User: What surface does the binder cover on this target, a DUF2493 domain-containing protein? The binder is a 75-residue minibinder.

Target sequence: MKVIIAGTRKFENYSLLKERCDYILRNCSDVEIVSGGAKGADLIGEKYANEKGFKLTRFPANWKLGPKAGPIRNHHMAEYADALIAFWDKKSKGTLNMIEAAKKHKLKIRIITI

Starting binder: MEEERKFLEEILERLYEIFEEENDELAEAVEWGLEVVELGDDEDLEEFMSEFMEFFPEFREIYEKVKKEVEEENQ

Here is the predicted structure of the unmutated complex.
Amino acid sequence: MKVIIAGTRKFENYSLLKERCDYILRNCSDVEIVSGGAKGADLIGEKYANEKGFKLTRFPANWKLGPKAGPIRNHHMAEYADALIAFWDKKSKGTLNMIEAAKKHKLKIRIITI
Amino acid sequence: MEEERKFLEEILERLYEIFEEENDELAEAVEWGLEVVELGDDEDLEEFMSEFMEFFPEFREIYEKVKKEVEEENQ
């Protein structure tokens, strides 16, 4: 199961992330964590993958494309993955973009408000 | 240079606060800029900012204003 872990770039609460991901993924097999490589939730999601021994796949953005680079990268992640776990402060526009891309691709979505 | 990136990061953080409640498109673009500052190389950042200034011409003026404010505070 391919799961995007994303969220607000200032989110640093690993304990909360681990608690929620352990529960959400408790019955999943062959878990692969998908990351955009950003600071915050993406980065601690990568730490979570490493601690659990899960496969980790990164989707770096092509920043030479300017302001549309992030949305394009998020679209590609949504095409690749099966689910999204988002840690969202209800303000981050980049996290909202990721959530909307996941909705368009009909991913299973879990939003943890922080 | 790491100090130049921290300087730009502060400018972008202030711009995000200005746009957060008033302009969703600019706020999002600035938020992507913050990611480039953290993760991109110098060429990525230079090209990102150039494309940003072209796509949102109104951004250049407020960017220069905030840049001057940050520069004066660091003297």
């Amino acid at each position: 199961m391919k799961v995007i872990i994303a969220g607000t770039r200032k989110f640093e609460n690993y304990s909360l992330l681990k608690e929620r991901c352990d529960y959400i993924l408790r019955n999943c097999s062959d878990v692969e964590i998908v990351s955009g490589g950003a600071k915050g939730a993406d980065l601690i999601g990568e730490k979570y993958a490493n601690e659990k021994g899960f496969k980790l796949t990164r989707f770096p953005a092509n920043w030479k494309l300017g302001p549309k680079a992030g949305p394009i990268r998020n679209h590609h992640m949504a095409e690749y993955a099966d689910a999204l776990i988002a840690f969202w402060d209800k303000k981050s526009k980049g996290t909202l973009n990721m959530i909307e891309a996941a909705k368009k691709h009909k991913l299973k979505i879990r939003i943890i408000t922080i | 240079m790491e100090e130049e990136r921290k300087f730009l990061e502060e400018i972008l953080e202030r711009l995000y606060e200005i746009f957060e409640e008033e302009n969703d498109e600019l706020a999002e673009a600035v938020e992507w800029g913050l990611e480039v500052v953290e993760l991109g190389d110098d060429e990525d950042l230079e090209e990102f900012m150039s494309e940003f200034m072209e796509f949102f011409p109104e951004f250049r003026e407020i960017y220069e204003k905030v840049k001057k404010e940050v520069e004066e505070e660091n003297q």

Expert: It covers a patch of helices and loops. The target's Trp63, Pro67, Gly70 and Pro71 offer nonpolar surface, bordered by its basic Arg9, Lys39, Lys64, Arg73 and Lys93. The binder's second helix makes most of the contacts, flanked by the first and third. Every structure and outcome here is a model's prediction, not a laboratory measurement.

User: The first step is W32F. The binder's Trp32, in helix 2, lies against target Trp63, Gly70, Pro71, Gly94 and Asn97. How does the variant rank?

Expert: Level in predicted binding, so the parent sequence, the best design so far, stays. Phenylalanine keeps those contacts except Asn97, suggesting a smaller ring can serve here.

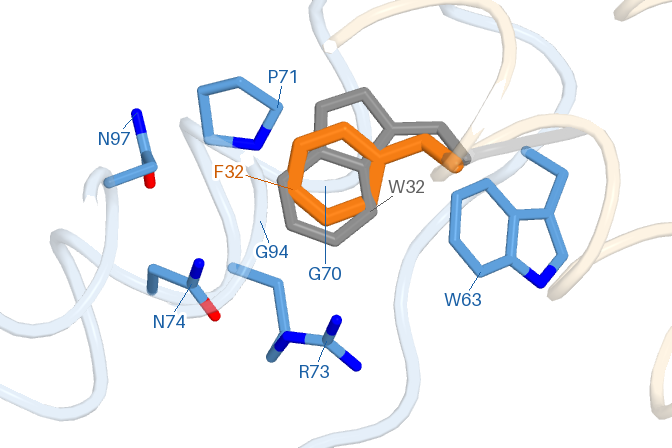
W32F near target Trp63, Gly70 and Pro71, with the old side chain gray, the new one orange and the target blue. The close-ups each come from a single predicted structure, whose polar contacts are dashed; the description keeps to bonds found in a majority of the models.

User: Binder Phe48, in helix 3, touches target Trp63, Gly66 and Pro67. Does F48L sacrifice binding strength?

Expert: Yes, predicted strength drops, and no reliable binding position emerges. A flat ring probably covers this patch better than branched leucine. Phe48 stays.

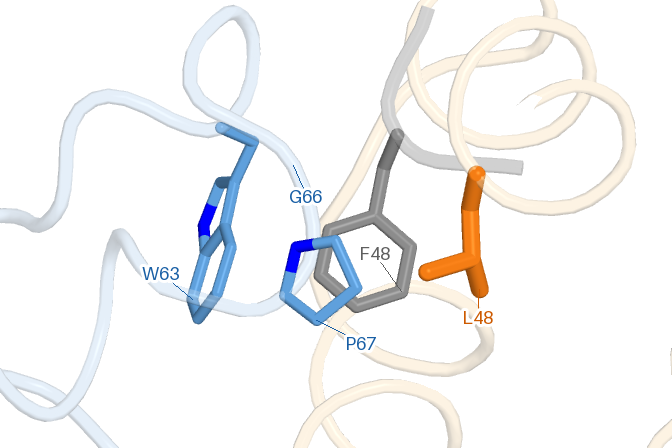
F48L with target Trp63, Gly66 and Pro67.

User: Met1, at the binder's N-terminus, has no steady target contact. Does M1G weaken or strengthen binding?

Expert: It strengthens predicted binding and joins the parent sequence. Glycine makes no steady contact either. Binder Glu31 now rests against target Lys93, and binder Glu38 pairs with target Arg9, but the link to this replacement is unclear.

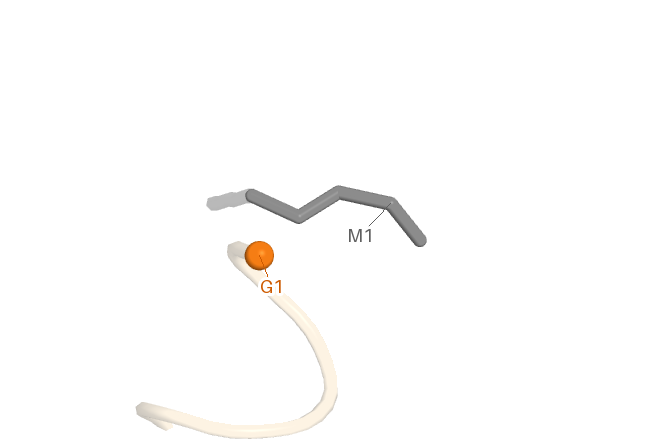
M1G, with no target residue close enough to draw.

User: With Gly1 in place, Trp32 still covers the patch around target Pro71. Would W32F make this binder better?

Expert: Probably not; it looks far worse, with no dependable placement, and is dropped. The contacts don't explain why the same replacement fares so differently.

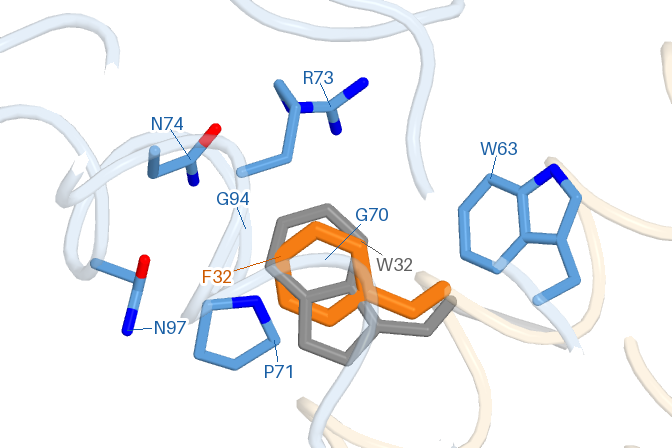
W32F with target Trp63, Gly70, Pro71 and Gly94.

User: Binder Val36, in helix 2, touches target Trp63. Where does V36A rank?

Expert: Above the parent sequence in the predictions, so it is kept. Alanine still touches Trp63, binder Leu39 now does too, and binder Trp32 reaches target Pro67, though binder Asp44 leaves Trp63. The smaller side chain may let the helix settle closer.

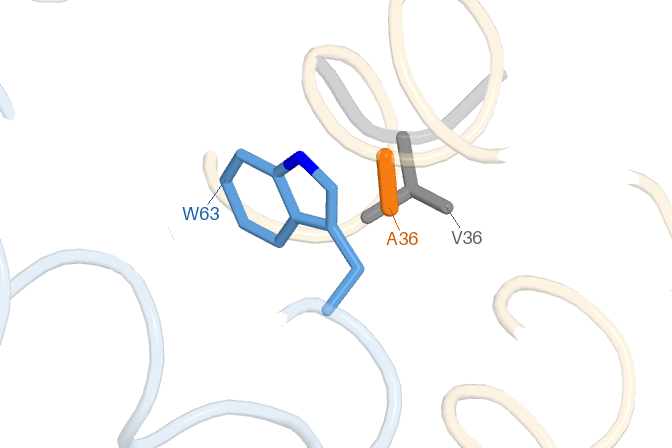
V36A beside target Trp63.

User: Binder Glu35, in helix 2, contacts target Ala38 and Trp63 and forms a salt bridge with target Arg73. Does E35I cost strength?

Expert: Yes, a great deal in the model, which cannot place the binder with confidence. Isoleucine has no charge to offer Arg73, a likely cause. Glu35 stays.

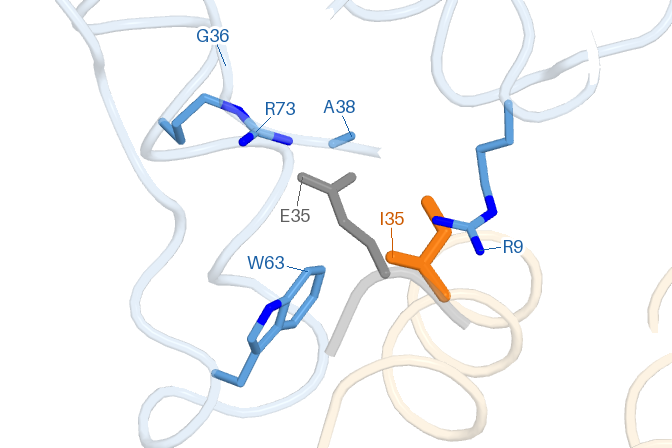
E35I with target Ala38, Trp63 and Arg73.

User: Binder Ala36 sits on target Trp63. Is binding weaker or stronger with A36I?

Expert: Predicted binding is much weaker, with no trustworthy arrangement. Isoleucine probably crowds Trp63, so alanine stays.

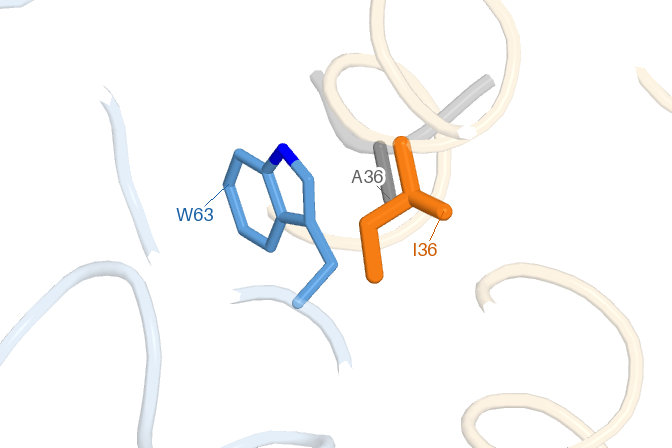
A36I beside target Trp63.

User: In helix 2, binder Glu28 touches target Lys93, while Glu35 pairs with target Arg73. Would E28F/E35A improve the binder?

Expert: Probably not; the prediction is far worse and yields no reliable complex, so both are dropped. Losing the Arg73 salt bridge would fit the E35I result, but neither replacement is isolated.

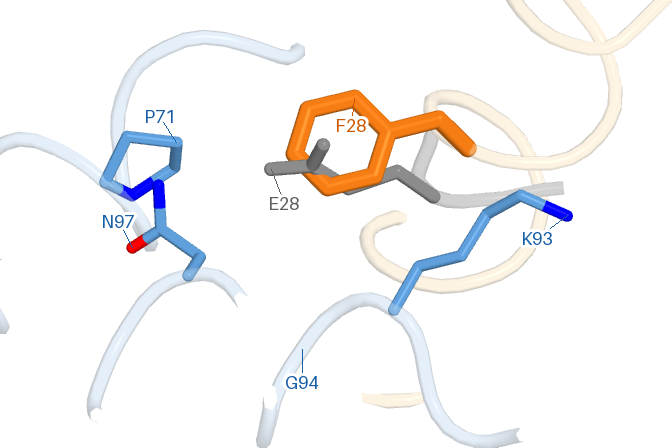
E28F with target Pro71, Lys93, Gly94 and Asn97.

User: Binder Glu20, in helix 1, grazes target Lys91 and Lys93, and Ala36 meets target Trp63. How does E20Y/A36V rank?

Expert: Far below the parent sequence, with no convincing predicted placement, so neither is kept. Valine undoes an earlier gain, and tyrosine removes an acid near lysines; either could contribute.

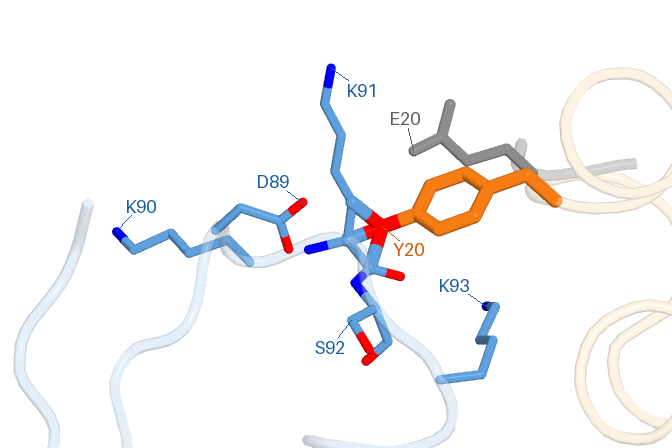
E20Y with target Lys91, Ser92 and Lys93.

User: Binder Glu9, in helix 1, only brushes target Arg9 and Lys39. Does E9K give up strength?

Expert: No, predicted strength improves, and E9K is carried forward. The new lysine lies near target Lys39, which should repel it. Binder Glu38 regains a salt bridge to target Arg9 that vanished with V36A, but the contacts don't clearly explain the gain.

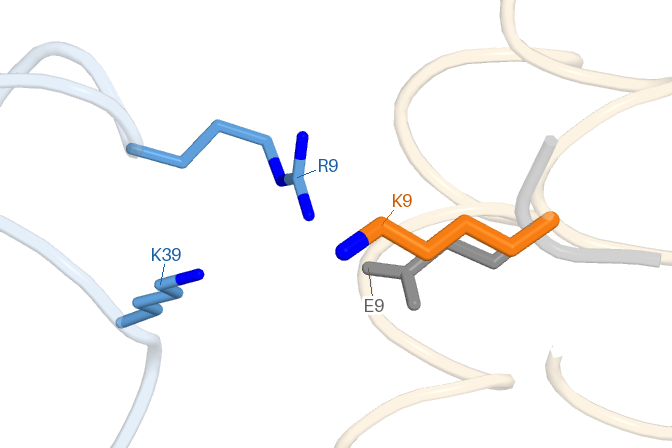
E9K with target Arg9 and Lys39.

User: Glu20 again lies at the edge of target Lys91 and Lys93. Does E20L weaken or strengthen binding?

Expert: It greatly weakens predicted binding and is dropped. The binder shifts, leaving leucine just within reach of target Lys10, and binder Asp24 and Ala27 lose their salt bridge and packing, respectively, with target Lys93. The acid may help orient the binder along this basic edge.

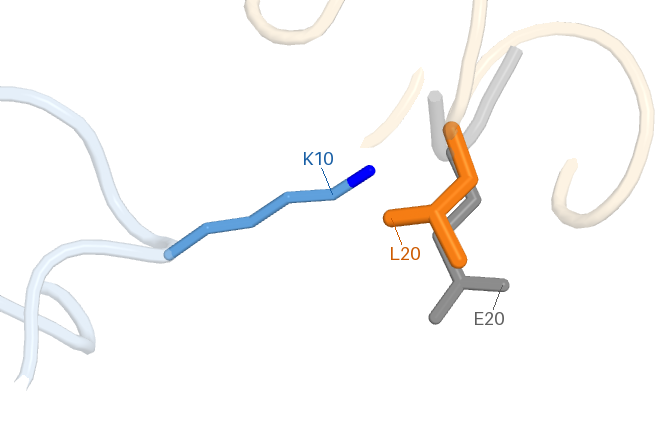
E20L near target Lys10, with the old binder laid onto the new pose.

User: Glu28 touches target Lys93, and Trp32 spans target Trp63, Pro67, Gly70, Pro71, Gly94 and Asn97. Would E28Q/W32F help?

Expert: Probably not; it looks far worse, and the parent sequence stands. Glutamine still touches Lys93, without the charge, while phenylalanine loses Trp63 and Pro67. Either change could be responsible.

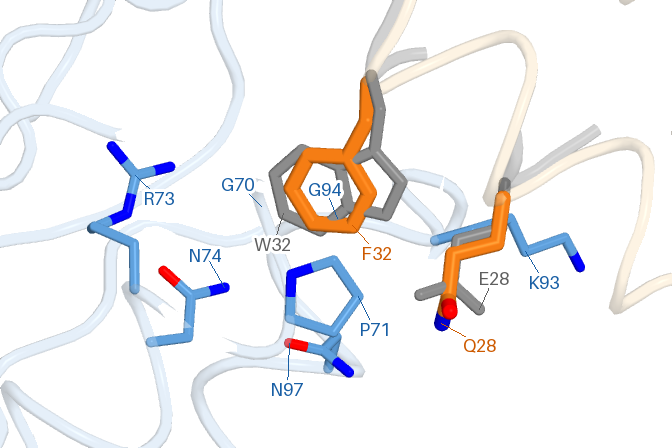
E28Q/W32F with target Gly70, Pro71, Lys93 and Asn97.

User: Binder Glu31, in helix 2, hydrogen-bonds to target Ser92 and the backbone of Lys93 and Gly94. Binder Gly40, in the following loop, skims target Trp63. How does E31D/G40A rank?

Expert: Above the parent sequence in predicted binding, so both are kept. Aspartate gives up the bonds to Ser92 and Lys93, keeps Gly94, and forms a salt bridge with target Arg9 as binder Glu38 loses its own. Ala40 rests on Trp63, and binder Tyr16 gains contacts with target Lys91 and Lys93. Both replacements plausibly help, but the credit cannot be divided.

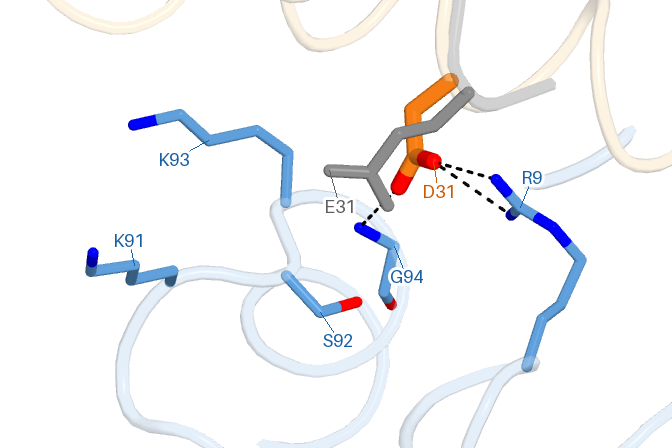
E31D with target Arg9, Ser92, Lys93 and Gly94.

User: Binder Asp44, in helix 3, lies against target Lys64. Does D44A sacrifice strength?

Expert: No, predicted strength is preserved, though without a gain Asp44 stays. Alanine still touches Lys64, so this charge seems dispensable.

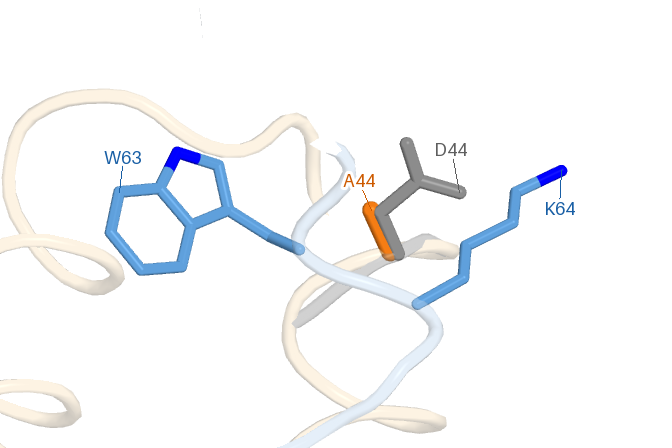
D44A with target Trp63 and Lys64.

User: In this parent sequence, Trp32 still reaches from target Trp63 to Asn97. Does W32F weaken or strengthen binding?

Expert: Neither; the prediction holds steady, and Trp32 stays. Phenylalanine loses target Trp63 and Pro67, but binder Tyr16, Glu28 and Asp31 gain contacts that may compensate.

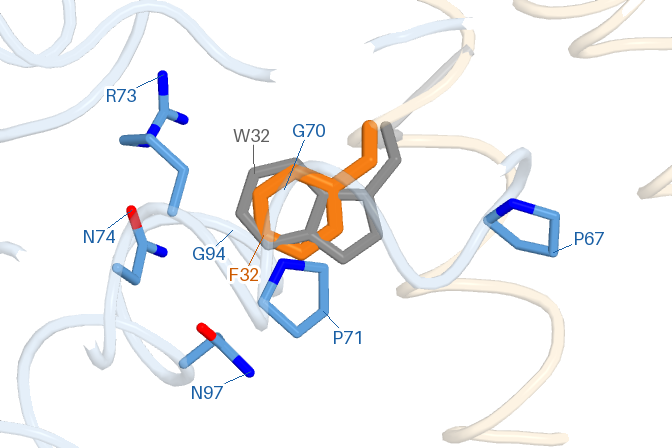
W32F with target Pro67, Gly70, Pro71 and Asn97.

User: Binder Ala36 now shares target Trp63 with Leu39 and Ala40. Would A36V alone make the binder better?

Expert: Probably not; it looks far worse and is dropped. Valine touches Trp63, but Leu39 and Ala40 no longer do, and binder Trp32 loses target Pro67. The extra bulk seems to prop the helix away.

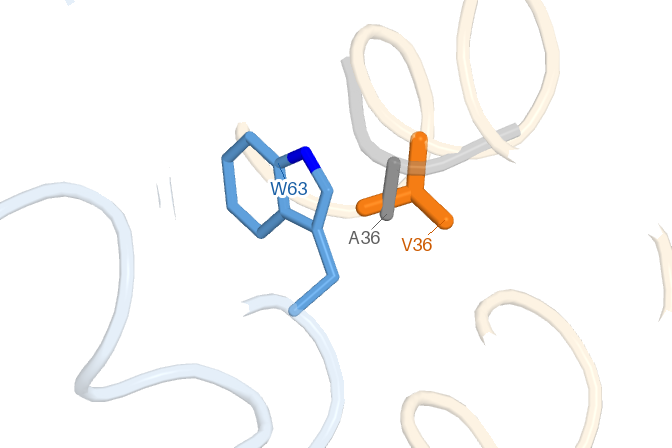
A36V beside target Trp63.

User: Trp32 covers the target's nonpolar patch, and Glu35 reaches target Ala38, Trp63 and Arg73. Where does W32F/E35D rank?

Expert: Below the parent sequence in the model, so neither is kept. Phenylalanine loses target Pro67, while aspartate loses Ala38 and pairs with target Arg9 instead of Arg73. Since W32F alone is level on this parent, the shorter acid is the likelier cause.

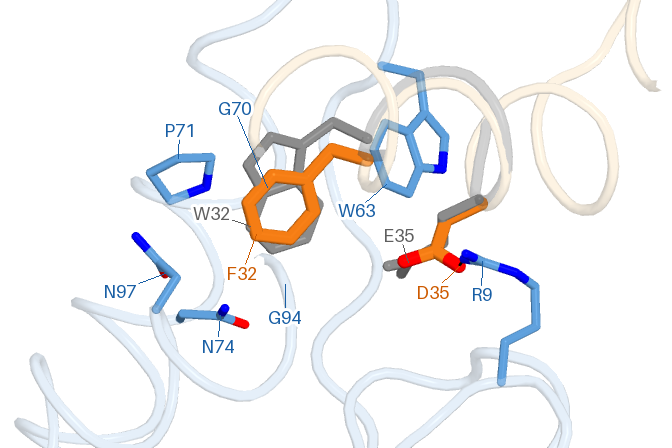
W32F/E35D with target Arg9, Trp63, Gly70 and Pro71.

User: Binder Ala27, in helix 2, touches target Lys93. Does A27L cost strength?

Expert: Yes, predicted strength falls, so Ala27 stays. Leucine touches Lys93 too, but binder Tyr16 loses target Lys91 and Lys93, perhaps crowded out.

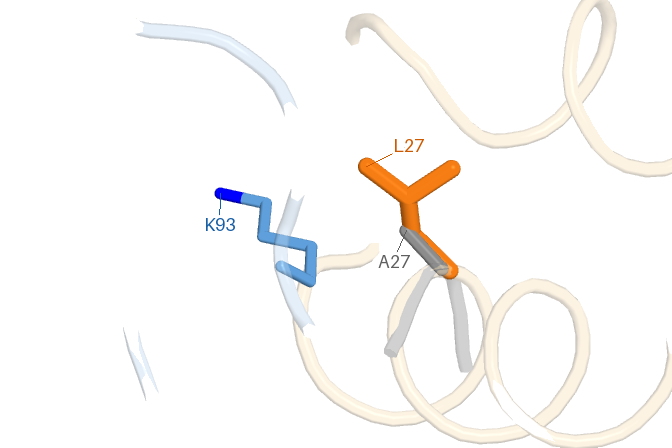
A27L beside target Lys93.

User: Binder Glu47, in helix 3, rests on target Lys64. Is binding weaker or stronger with E47A?

Expert: Neither, by prediction, so the parent sequence is unchanged. Alanine keeps the contact, suggesting this charge also adds little.

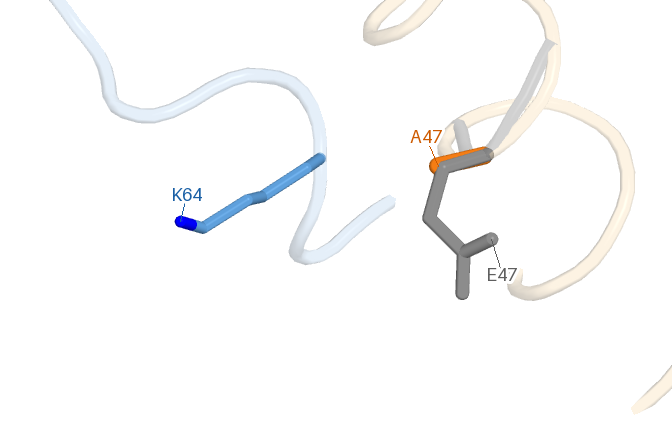
E47A beside target Lys64.

User: Which design is best overall?

Expert: The one carrying M1G/E9K/E31D/V36A/G40A. It is predicted to bind far better than the start, with a confidently modelled interface.

Final binder: GEEERKFLKEILERLYEIFEEENDELAEAVDWGLEAVELADDEDLEEFMSEFMEFFPEFREIYEKVKKEVEEENQ

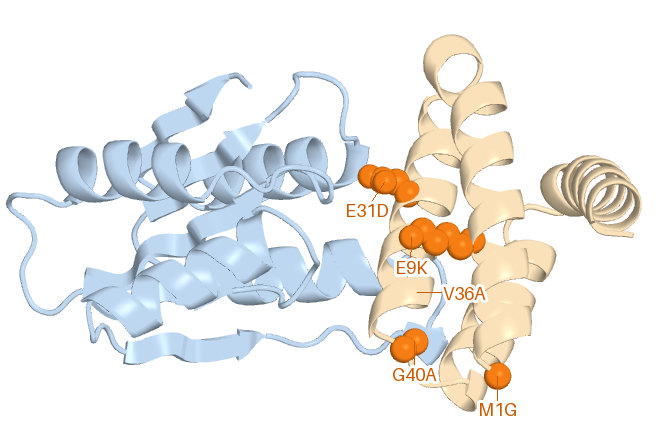
The final complex, target pale blue and binder pale orange, with side chains that differ from the start as orange spheres.

User: What does this target want from a binder?

Expert: The predictions favor aromatic rings on its nonpolar patch: binder Phe48 over target Trp63 and Pro67, and binder Trp32 around target Pro71. Phenylalanine at 32 is sometimes tolerated but never better. They also favor alanine at binder position 36, apparently letting its neighbors reach target Trp63, and at 27, beside target Lys93.

On the basic rim, they favor binder Glu35, long enough to reach target Arg73, and Glu20 near target Lys91 and Lys93. Binder Asp31, facing target Arg9, is favored together with Ala40. Either acid facing target Lys64, binder Asp44 or Glu47, can singly become alanine, while the gains from binder Gly1 and Lys9 remain unexplained.

The changes to avoid, on these predictions, are extra bulk at binder positions 27 and 36, leucine at 20 or 48, and shortening or neutralizing Glu35.